# Design review: a nanobody against a Ralstonia OmpA/MotB family protein

The site on this Ralstonia OmpA/MotB family protein posed a mixed chemical problem. Its largely helical surface combined leucine, alanine and threonine with long, charged side chains, next to an exposed stretch of strand backbone. A binder had to cover the nonpolar parts while leaving the polar groups paired or in water.

Target sequence: MEARAALRSMTVSGGFASGRADLMPMLARQLDRLATVLADTRGKVIVLGHTDDAPGPRDRMESNLALSTLRATAVARHLQERRIASDRLSIIGRGAKDPVGDNRTAAGRALNRRVEIVLENEPM

Starting nanobody (VHH) sequence: QVQLQESGGGLVQAGGSLRLSCAASGRTSSIDLMGWFRQAPGTEREFVAAIFTSDGITYYADSVKGRFTISIDKAKNTVYLQMNSLKPEDTAVYYCAAGEFLPSGDYKDYWGQGTQVTVSS

Predicted structure:
């Protein structure tokens, strides 16, 4: 399979504070625009949630998995409220496994607190 | 303040079905989301399915979509996972999880102890 399943991907950073999954208004606006684009497509919409590795509870891996999953779920719910069919939407919680920024810095941790949206477009 | 107890695991042949239950007790009225995760030996725990307690909207991992169905009985504070067309790859300990937003806006997660599902070929 030469094409990766993702025909397009979008990363949304900065919409999440450390330890939180609520959608800030800027993120909600970005998702509204994305929903408009998605409405013209068919195929899977895979929502991957991520966390930073900030100090916290003893069962950090499980808590990061829960938080990343909640972030992805909140994003998926927002898209569904904007008429993206729920059977197109799938969730992956990645916890802190896939950092894109340096977790030793505040700026790097902010980059890691993100949701990635992967679109598997099919011809209309 | 929330306790979760899974049940319904066991040994089943490939192609078979099982239904898992998760009974929630304690201060359950603040729980926003309930769901299932699983962990096979030598792997990291992974998301399976979730349901919003308020309106029953569900989400799934791609690997189980079409085979697994999550549901909730609000009167019993119990979440179910109906697992059909089971594959050996579904063999794992299945964990119930619940989440709530605290007044601060922070998130609190709760976990059960897990129930073993073994799918033989």
């Amino acid at each position: 399979m030469e094409a990766r399943a993702a025909l397009r991907s979008m990363t949304v950073s900065g919409g999440f504070a450390s330890g939180r999954a609520d959608l800030m208004p800027m993120l909600a606006r970005q998702l509204d625009r994305l929903a408009t684009v998605l409405a013209d497509t068919r195929g899977k919409v895979i929502v991957l949630g991520h966390t930073d590795d900030a100090p916290g509870p003893r069962d950090r891996m499980e808590s990061n998995l829960a938080l990343s999953t909640l972030r992805a779920t909140a994003v998926a719910r927002h898209l569904q409220e904007r008429r993206i069919a729920s059977d197109r939407l799938s969730i992956i919680g990645r916890g802190a496994k896939d950092p894109v920024g340096d977790n030793r810095t505040a700026a790097g941790r902010a980059l890691n607190r993100r949701v990635e949206i992967v679109l598997e477009n099919e011809p209309m | 303040q929330v306790q979760l107890q899974e049940s319904g695991g066991g040994l089943v042949q490939a192609g078979g079905s099982l239904r898992l239950s998760c009974a929630a007790s304690g201060r359950t009225s603040s729980i926003d989301l309930m769901g299932w995760f699983r962990q096979a030996p030598g792997t990291e725990r992974e998301f399976v399915a979730a349901i919003f307690t308020s309106d029953g909207i569900t989400y799934y991992a791609d690997s189980v979509k079409g085979r697994f169905t999550i549901s909730i009985d609000k009167a019993k504070n119990t979440v179910y996972l109906q697992m059909n067309s089971l594959k050996p790859e579904d063999t794992a300990v299945y964990y119930c999880a619940a989440g709530e937003f605290l007044p601060s806006g922070d998130y609190k997660d709760y976990w059960g102890q897990g129930t073993q599902v073994t799918v033989s070929s």

All structures and outcomes here came from computed predictions of the interface, not from measurements. Residues are numbered sequentially along each chain rather than by an antibody scheme, and every replacement was made in the binder.

In the starting model, the binder's CDR2 met the target around Thr73 and Arg77, and its CDR3 lay over target Ala66 and Leu70. The framework added nonpolar contacts, salt bridges and hydrogen bonds. Each design was compared with the current lead, initially this starting nanobody.

## 1. Isoleucine in place of Tyr107

Here isoleucine in place of Tyr107 sharply lowered predicted binding, and it was not kept. The CDR3 tyrosine had rested against target Ala66 and Leu70, whereas the isoleucine variant could not be placed reliably on the target. Isoleucine is hydrophobic, but its shorter, branched shape probably could not cover this patch as a flat ring did.

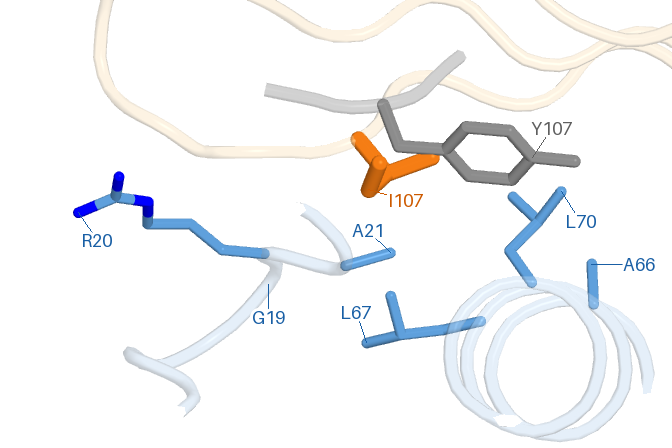
Isoleucine (orange) in place of binder Tyr107 (gray), with target residues including Ala66, Leu67 and Leu70 in blue. These views use one predicted model apiece and draw its polar contacts as dashes; the text follows the consensus of the predictions, so the two can differ.

## 2. Aspartate in place of Phe52

The binder with aspartate in place of Phe52 was a weaker predicted hit than the current lead and was set aside. In CDR2, the phenylalanine had lain against target Thr73 and Arg77, and aspartate exchanged that packing for a salt bridge to Arg77. Binder Lys65 also moved a hydrogen bond from target Ser90 to the backbone of Ser86. The new charge pair was apparently worth less than a ring against the arginine.

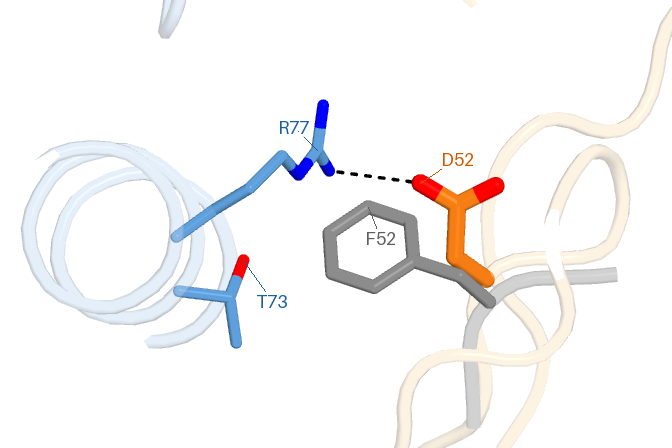
Aspartate in place of binder Phe52, with target Thr73 and Arg77.

## 3. Tyrosine in place of Leu33

With tyrosine in place of Leu33, the binder was predicted to bind far more loosely, so leucine stayed. This CDR1 residue had touched target Thr73, and the replacement left no dependable model of the complex. The larger, more polar side chain may not have fitted so close to the target helix.

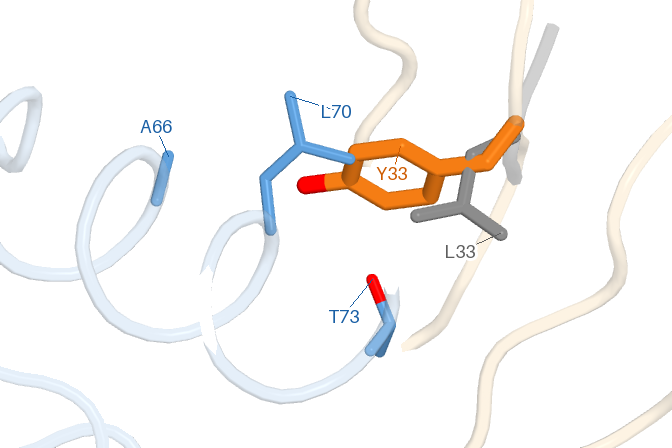
Tyrosine in place of binder Leu33, with target Ala66, Leu70 and Thr73.

## 4. Asparagine in place of Asp55

As long as it carried asparagine in place of Asp55, the binder was expected to fall far short of the current lead, which was retained. The CDR2 aspartate had formed a salt bridge with target Arg77, while the variant gave no trustworthy bound arrangement. Asparagine is nearly the same size but neutral, which pointed to the lost charge as the cause.

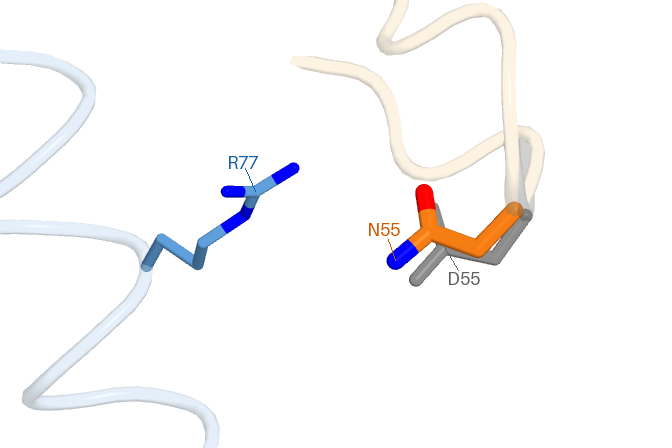
Asparagine in place of binder Asp55, with target Arg77.

## 5. Proline in place of Gly105

Given proline in place of Gly105, predicted binding rose, and this design became the current lead. The CDR3 glycine had only grazed target Arg20 and Asp22, and proline made no lasting contact, so direct contacts did not explain the gain. Proline restricts a backbone that glycine leaves flexible, and it may have favored a loop shape suited to the site.

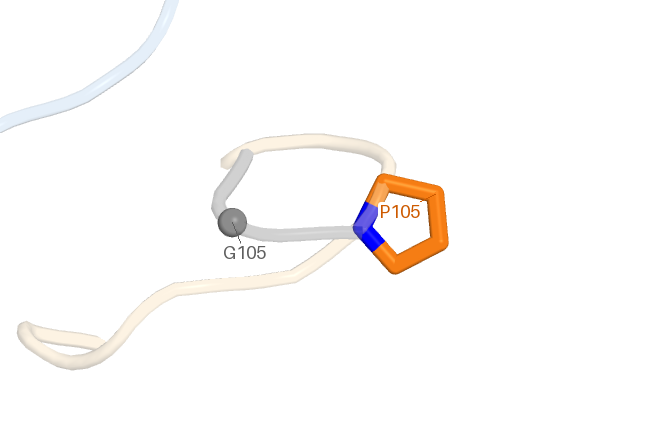
Proline in place of binder Gly105, with the old binder laid onto the new pose and no target residue near enough to draw.

## 6. Tyrosine in place of Asp109

Here tyrosine in place of Asp109 kept predicted binding about steady, and it was not adopted. The CDR3 aspartate had hydrogen-bonded to target Ser63 and sat against Ser63 and Ala66; tyrosine kept only the Ala66 contact. Binder Phe101 shifted from target Leu70 to Thr73, while binder Leu33 lost target Leu70 and binder Tyr59 lost target Thr73. The interface seemed to absorb this rearrangement without depending on the hydrogen bond.

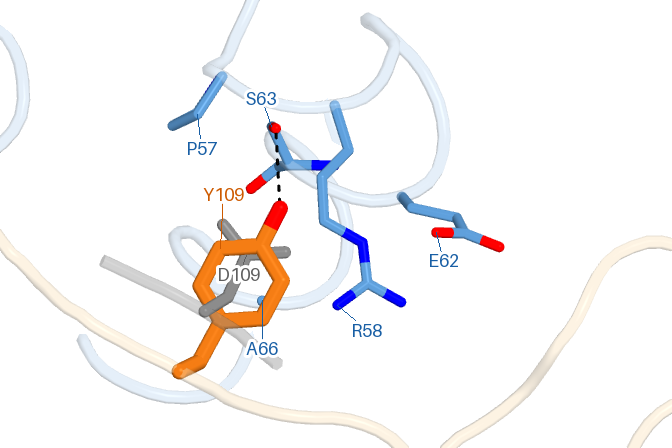
Tyrosine in place of binder Asp109, with target residues including Glu62, Ser63 and Ala66.

## 7. Asparagine in place of Asp55, with Pro105 present

The binder with asparagine in place of Asp55, now on the Pro105 background, was a much weaker predicted hit than the current lead and was discarded. The salt bridge to target Arg77 disappeared, and asparagine found no stable partner on the target. Whatever the proline contributed in CDR3, it apparently could not make up for the missing charge in CDR2.

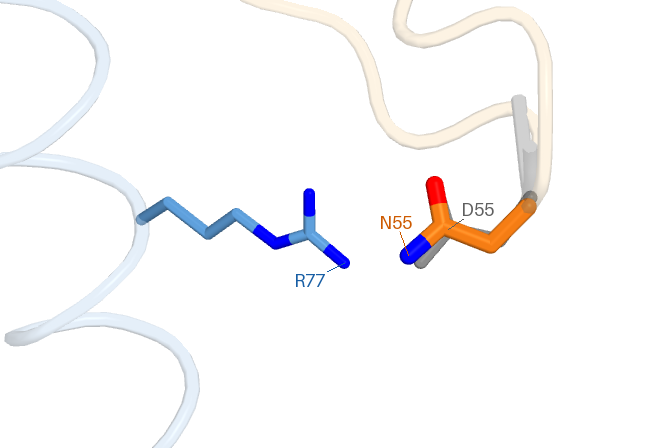
Asparagine in place of binder Asp55, shown with target Arg77.

## 8. Proline in place of Lys108

After proline was put in place of Lys108, the binder was modelled as binding far more loosely, and lysine was retained. This CDR3 lysine had made no persistent target contact, yet the variant could not be positioned with confidence. Proline removes a backbone hydrogen-bond donor and limits backbone angles, so it may have distorted the loop between binder Tyr107 and Asp109, both of which touched the target.

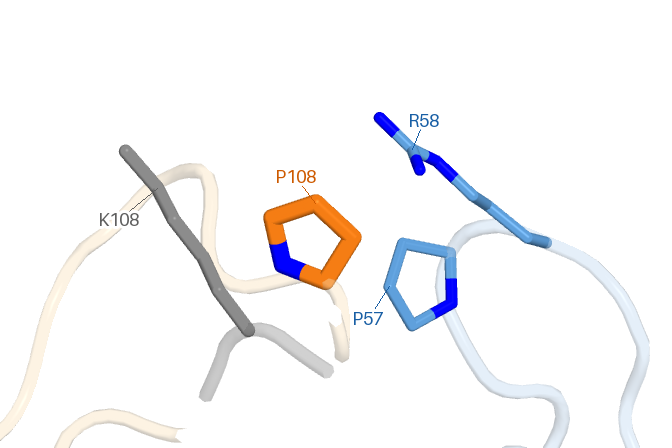
Proline in place of binder Lys108, with target Pro57 and Arg58.

## 9. Serine in place of Pro103

With serine in place of Pro103, the binder was expected to track the current lead closely, and the replacement was not carried forward. The CDR3 proline had leaned on target Arg20, whereas serine held no regular contact. Binder Tyr59 also lost its contact with target Ile91. Neither these contacts nor the rigidity of this particular proline appeared essential.

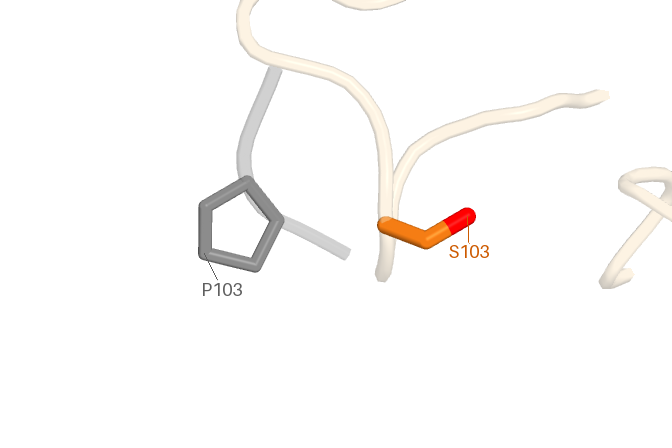
Serine in place of binder Pro103, with the old binder laid onto the new pose and no target residue close enough to show.

## 10. Glutamate in place of Ile57

Computed binding, given glutamate in place of Ile57, dropped steeply, so isoleucine stayed. The CDR2 isoleucine had only brushed target Arg77 and Gln80. Glutamate lay against Arg77, formed a salt bridge with it and hydrogen-bonded to Gln80, but binder Tyr59 lost its hydrogen bond to the backbone of target Arg77. That loss, the cost of stripping water from a carboxylate, or repulsion from binder Asp55 may have outweighed the new contacts.

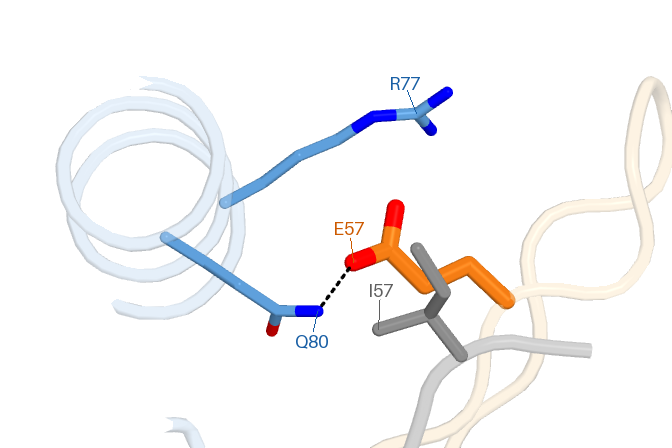
Glutamate in place of binder Ile57, with target Arg77 and Gln80.

## 11. Tyrosine in place of Phe52

Here tyrosine in place of Phe52 raised predicted binding, and the design became the current lead, carrying both Tyr52 and Pro105. Phenylalanine had contacted target Thr73 and Arg77, while tyrosine kept only Arg77. Aspartate had also lost Thr73, with the opposite outcome, which suggested that a ring against the arginine mattered more. Tyrosine's electron-rich ring suits a cationic neighbor, but no new hydrogen bond appeared, and the contacts did not explain its advantage over phenylalanine.

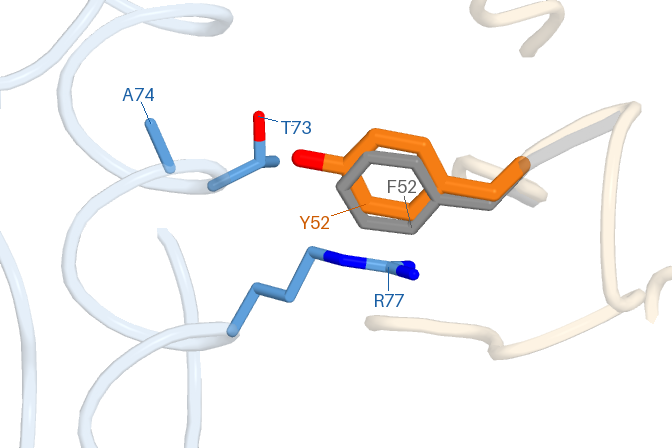
Tyrosine in place of binder Phe52, with target Thr73, Ala74 and Arg77.

## 12. Tryptophan in place of Thr53

The binder with tryptophan in place of Thr53 was predicted to be comparable to the current lead and was not kept. Neither side chain engaged the target consistently from this CDR2 position, although binder Asp62 gained a hydrogen bond to target Ser90. The added bulk probably lay outside the interface.

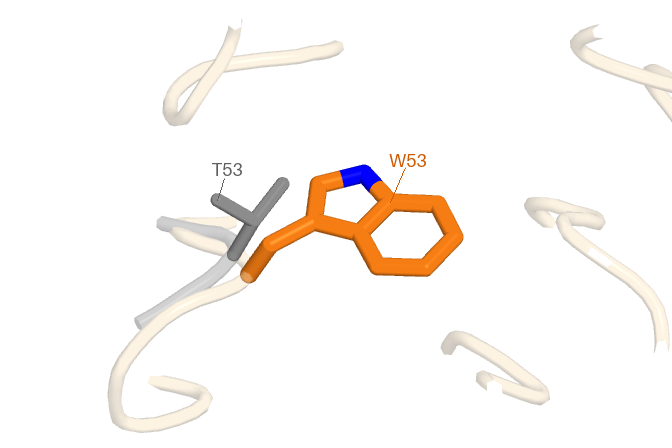
Tryptophan in place of binder Thr53, with no target residue near enough to draw.

## 13. Phenylalanine in place of Ser29

After phenylalanine was put in place of Ser29, the binder was predicted to bind much as before, and serine stayed. This CDR1 position had no sustained target contact with either residue. A backbone hydrogen bond appeared between binder Tyr107 and target Gly19 without evident benefit. The new ring presumably had no target surface to cover.

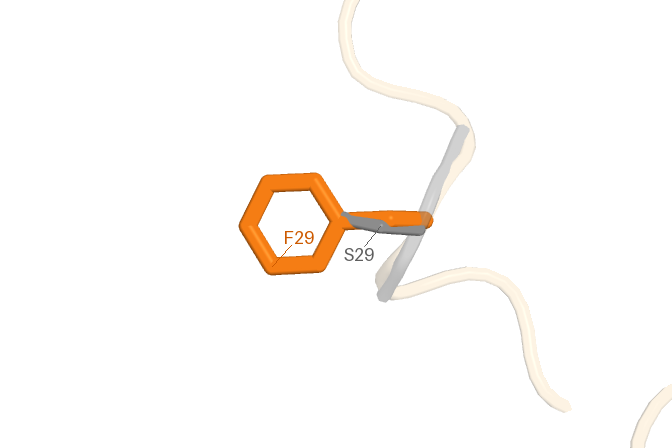
Phenylalanine in place of binder Ser29, with no target residue close enough to show.

## 14. Asparagine in place of Asp55, with Tyr52 and Pro105 present

As long as asparagine stood in place of Asp55, the binder was expected to underperform the current lead, so aspartate was again retained. The salt bridge to target Arg77 gave way to a glancing contact. The penalty was clear but smaller than on the earlier backgrounds, perhaps because binder Tyr52 helped to hold the same arginine.

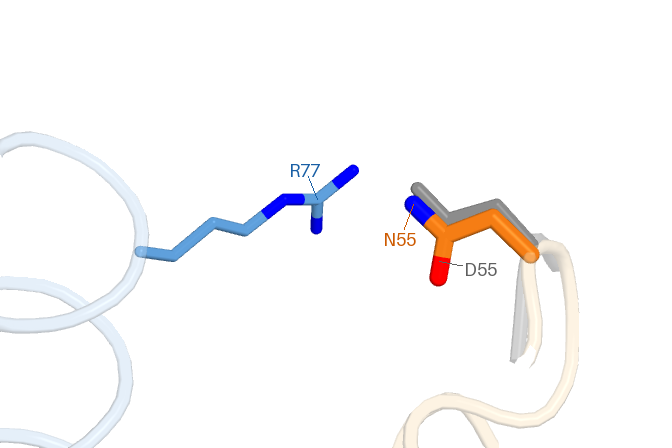
Asparagine in place of binder Asp55, drawn with target Arg77.

## 15. Phenylalanine in place of Tyr107

Modelled binding, given phenylalanine in place of Tyr107, stayed about level, and the current lead was unchanged. The CDR3 tyrosine had covered target Leu67 and Leu70. Phenylalanine kept both, reached target Ala66 and made a backbone-to-backbone hydrogen bond with target Gly19. Together with the earlier isoleucine result, this suggested that the ring mattered and the hydroxyl was dispensable.

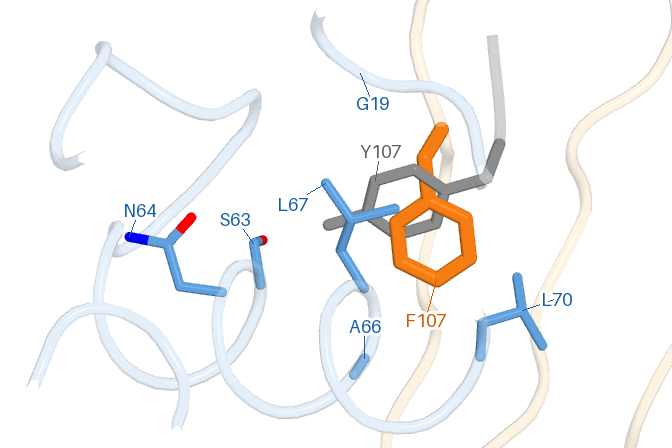
Phenylalanine in place of binder Tyr107, with target residues including Gly19, Ala66, Leu67 and Leu70.

## 16. Alanine in place of Tyr59

Here alanine in place of Tyr59 greatly lowered predicted binding, and it was rejected. The CDR2 tyrosine had spanned target Thr73, Ala76, Arg77 and Ile91, with hydrogen bonds to Gln80 and the Arg77 backbone. Alanine reached only Ile91. Elsewhere, binder Asp62 gained a hydrogen bond to target Ser90, and binder Lys65 traded that serine for the backbone of target Ser86. These shifts apparently could not replace a side chain that supplied both broad packing and polar anchoring.

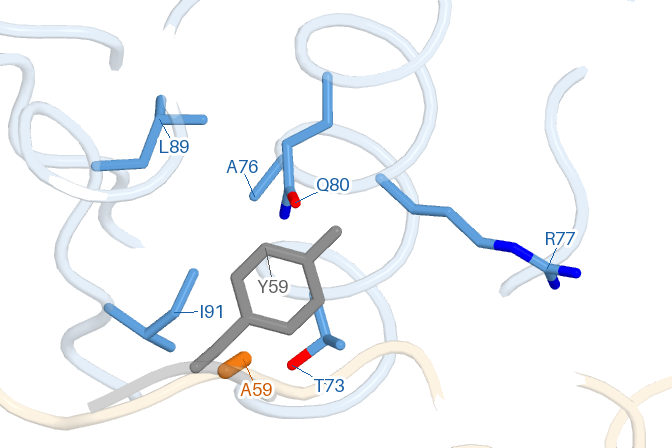
Alanine in place of binder Tyr59, with target Thr73, Ala76, Arg77, Gln80, Leu89 and Ile91.

## The resulting design

The best design overall was design 11, with tyrosine in place of Phe52 and proline in place of Gly105. It was predicted to bind far better than the starting nanobody, and its interface was modelled with confidence.

Final sequence: QVQLQESGGGLVQAGGSLRLSCAASGRTSSIDLMGWFRQAPGTEREFVAAIYTSDGITYYADSVKGRFTISIDKAKNTVYLQMNSLKPEDTAVYYCAAGEFLPSPDYKDYWGQGTQVTVSS

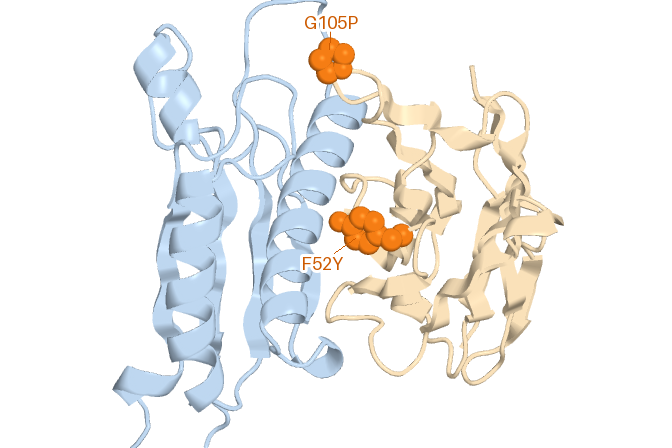
The whole final complex, with the target in pale blue, the binder in pale orange, and binder Tyr52 and Pro105 as orange spheres.

## What this target wants from a binder

The predictions favored a particular arrangement around target Arg77: an aromatic ring at binder position 52, preferably tyrosine, a negative charge at 55, and tyrosine at 59 for both packing and hydrogen bonds. In the binder's CDR3, they favored an aromatic ring at 107 over target Leu67 and Leu70, and proline at 105.

The framework also carried much of the modelled interface, although no replacement tested it. Binder Phe37 and Phe47 together covered target Leu65, Thr69 and Ile91. Binder Glu44, Arg45 and Asp62 paired with target Lys97, Glu62 and Lys44 respectively, and binder Tyr60 and Lys65 hydrogen-bonded along the target strand.

The predictions disfavored removing the binder's rings at 52, 59 or 107, neutralizing Asp55, enlarging Leu33 to tyrosine, or placing proline at 108. They also disfavored extra acids at 52 or 57, even though each formed a salt bridge with target Arg77. The replacements tried at binder positions 29, 53, 103 and 109 were tolerated but brought no predicted gain.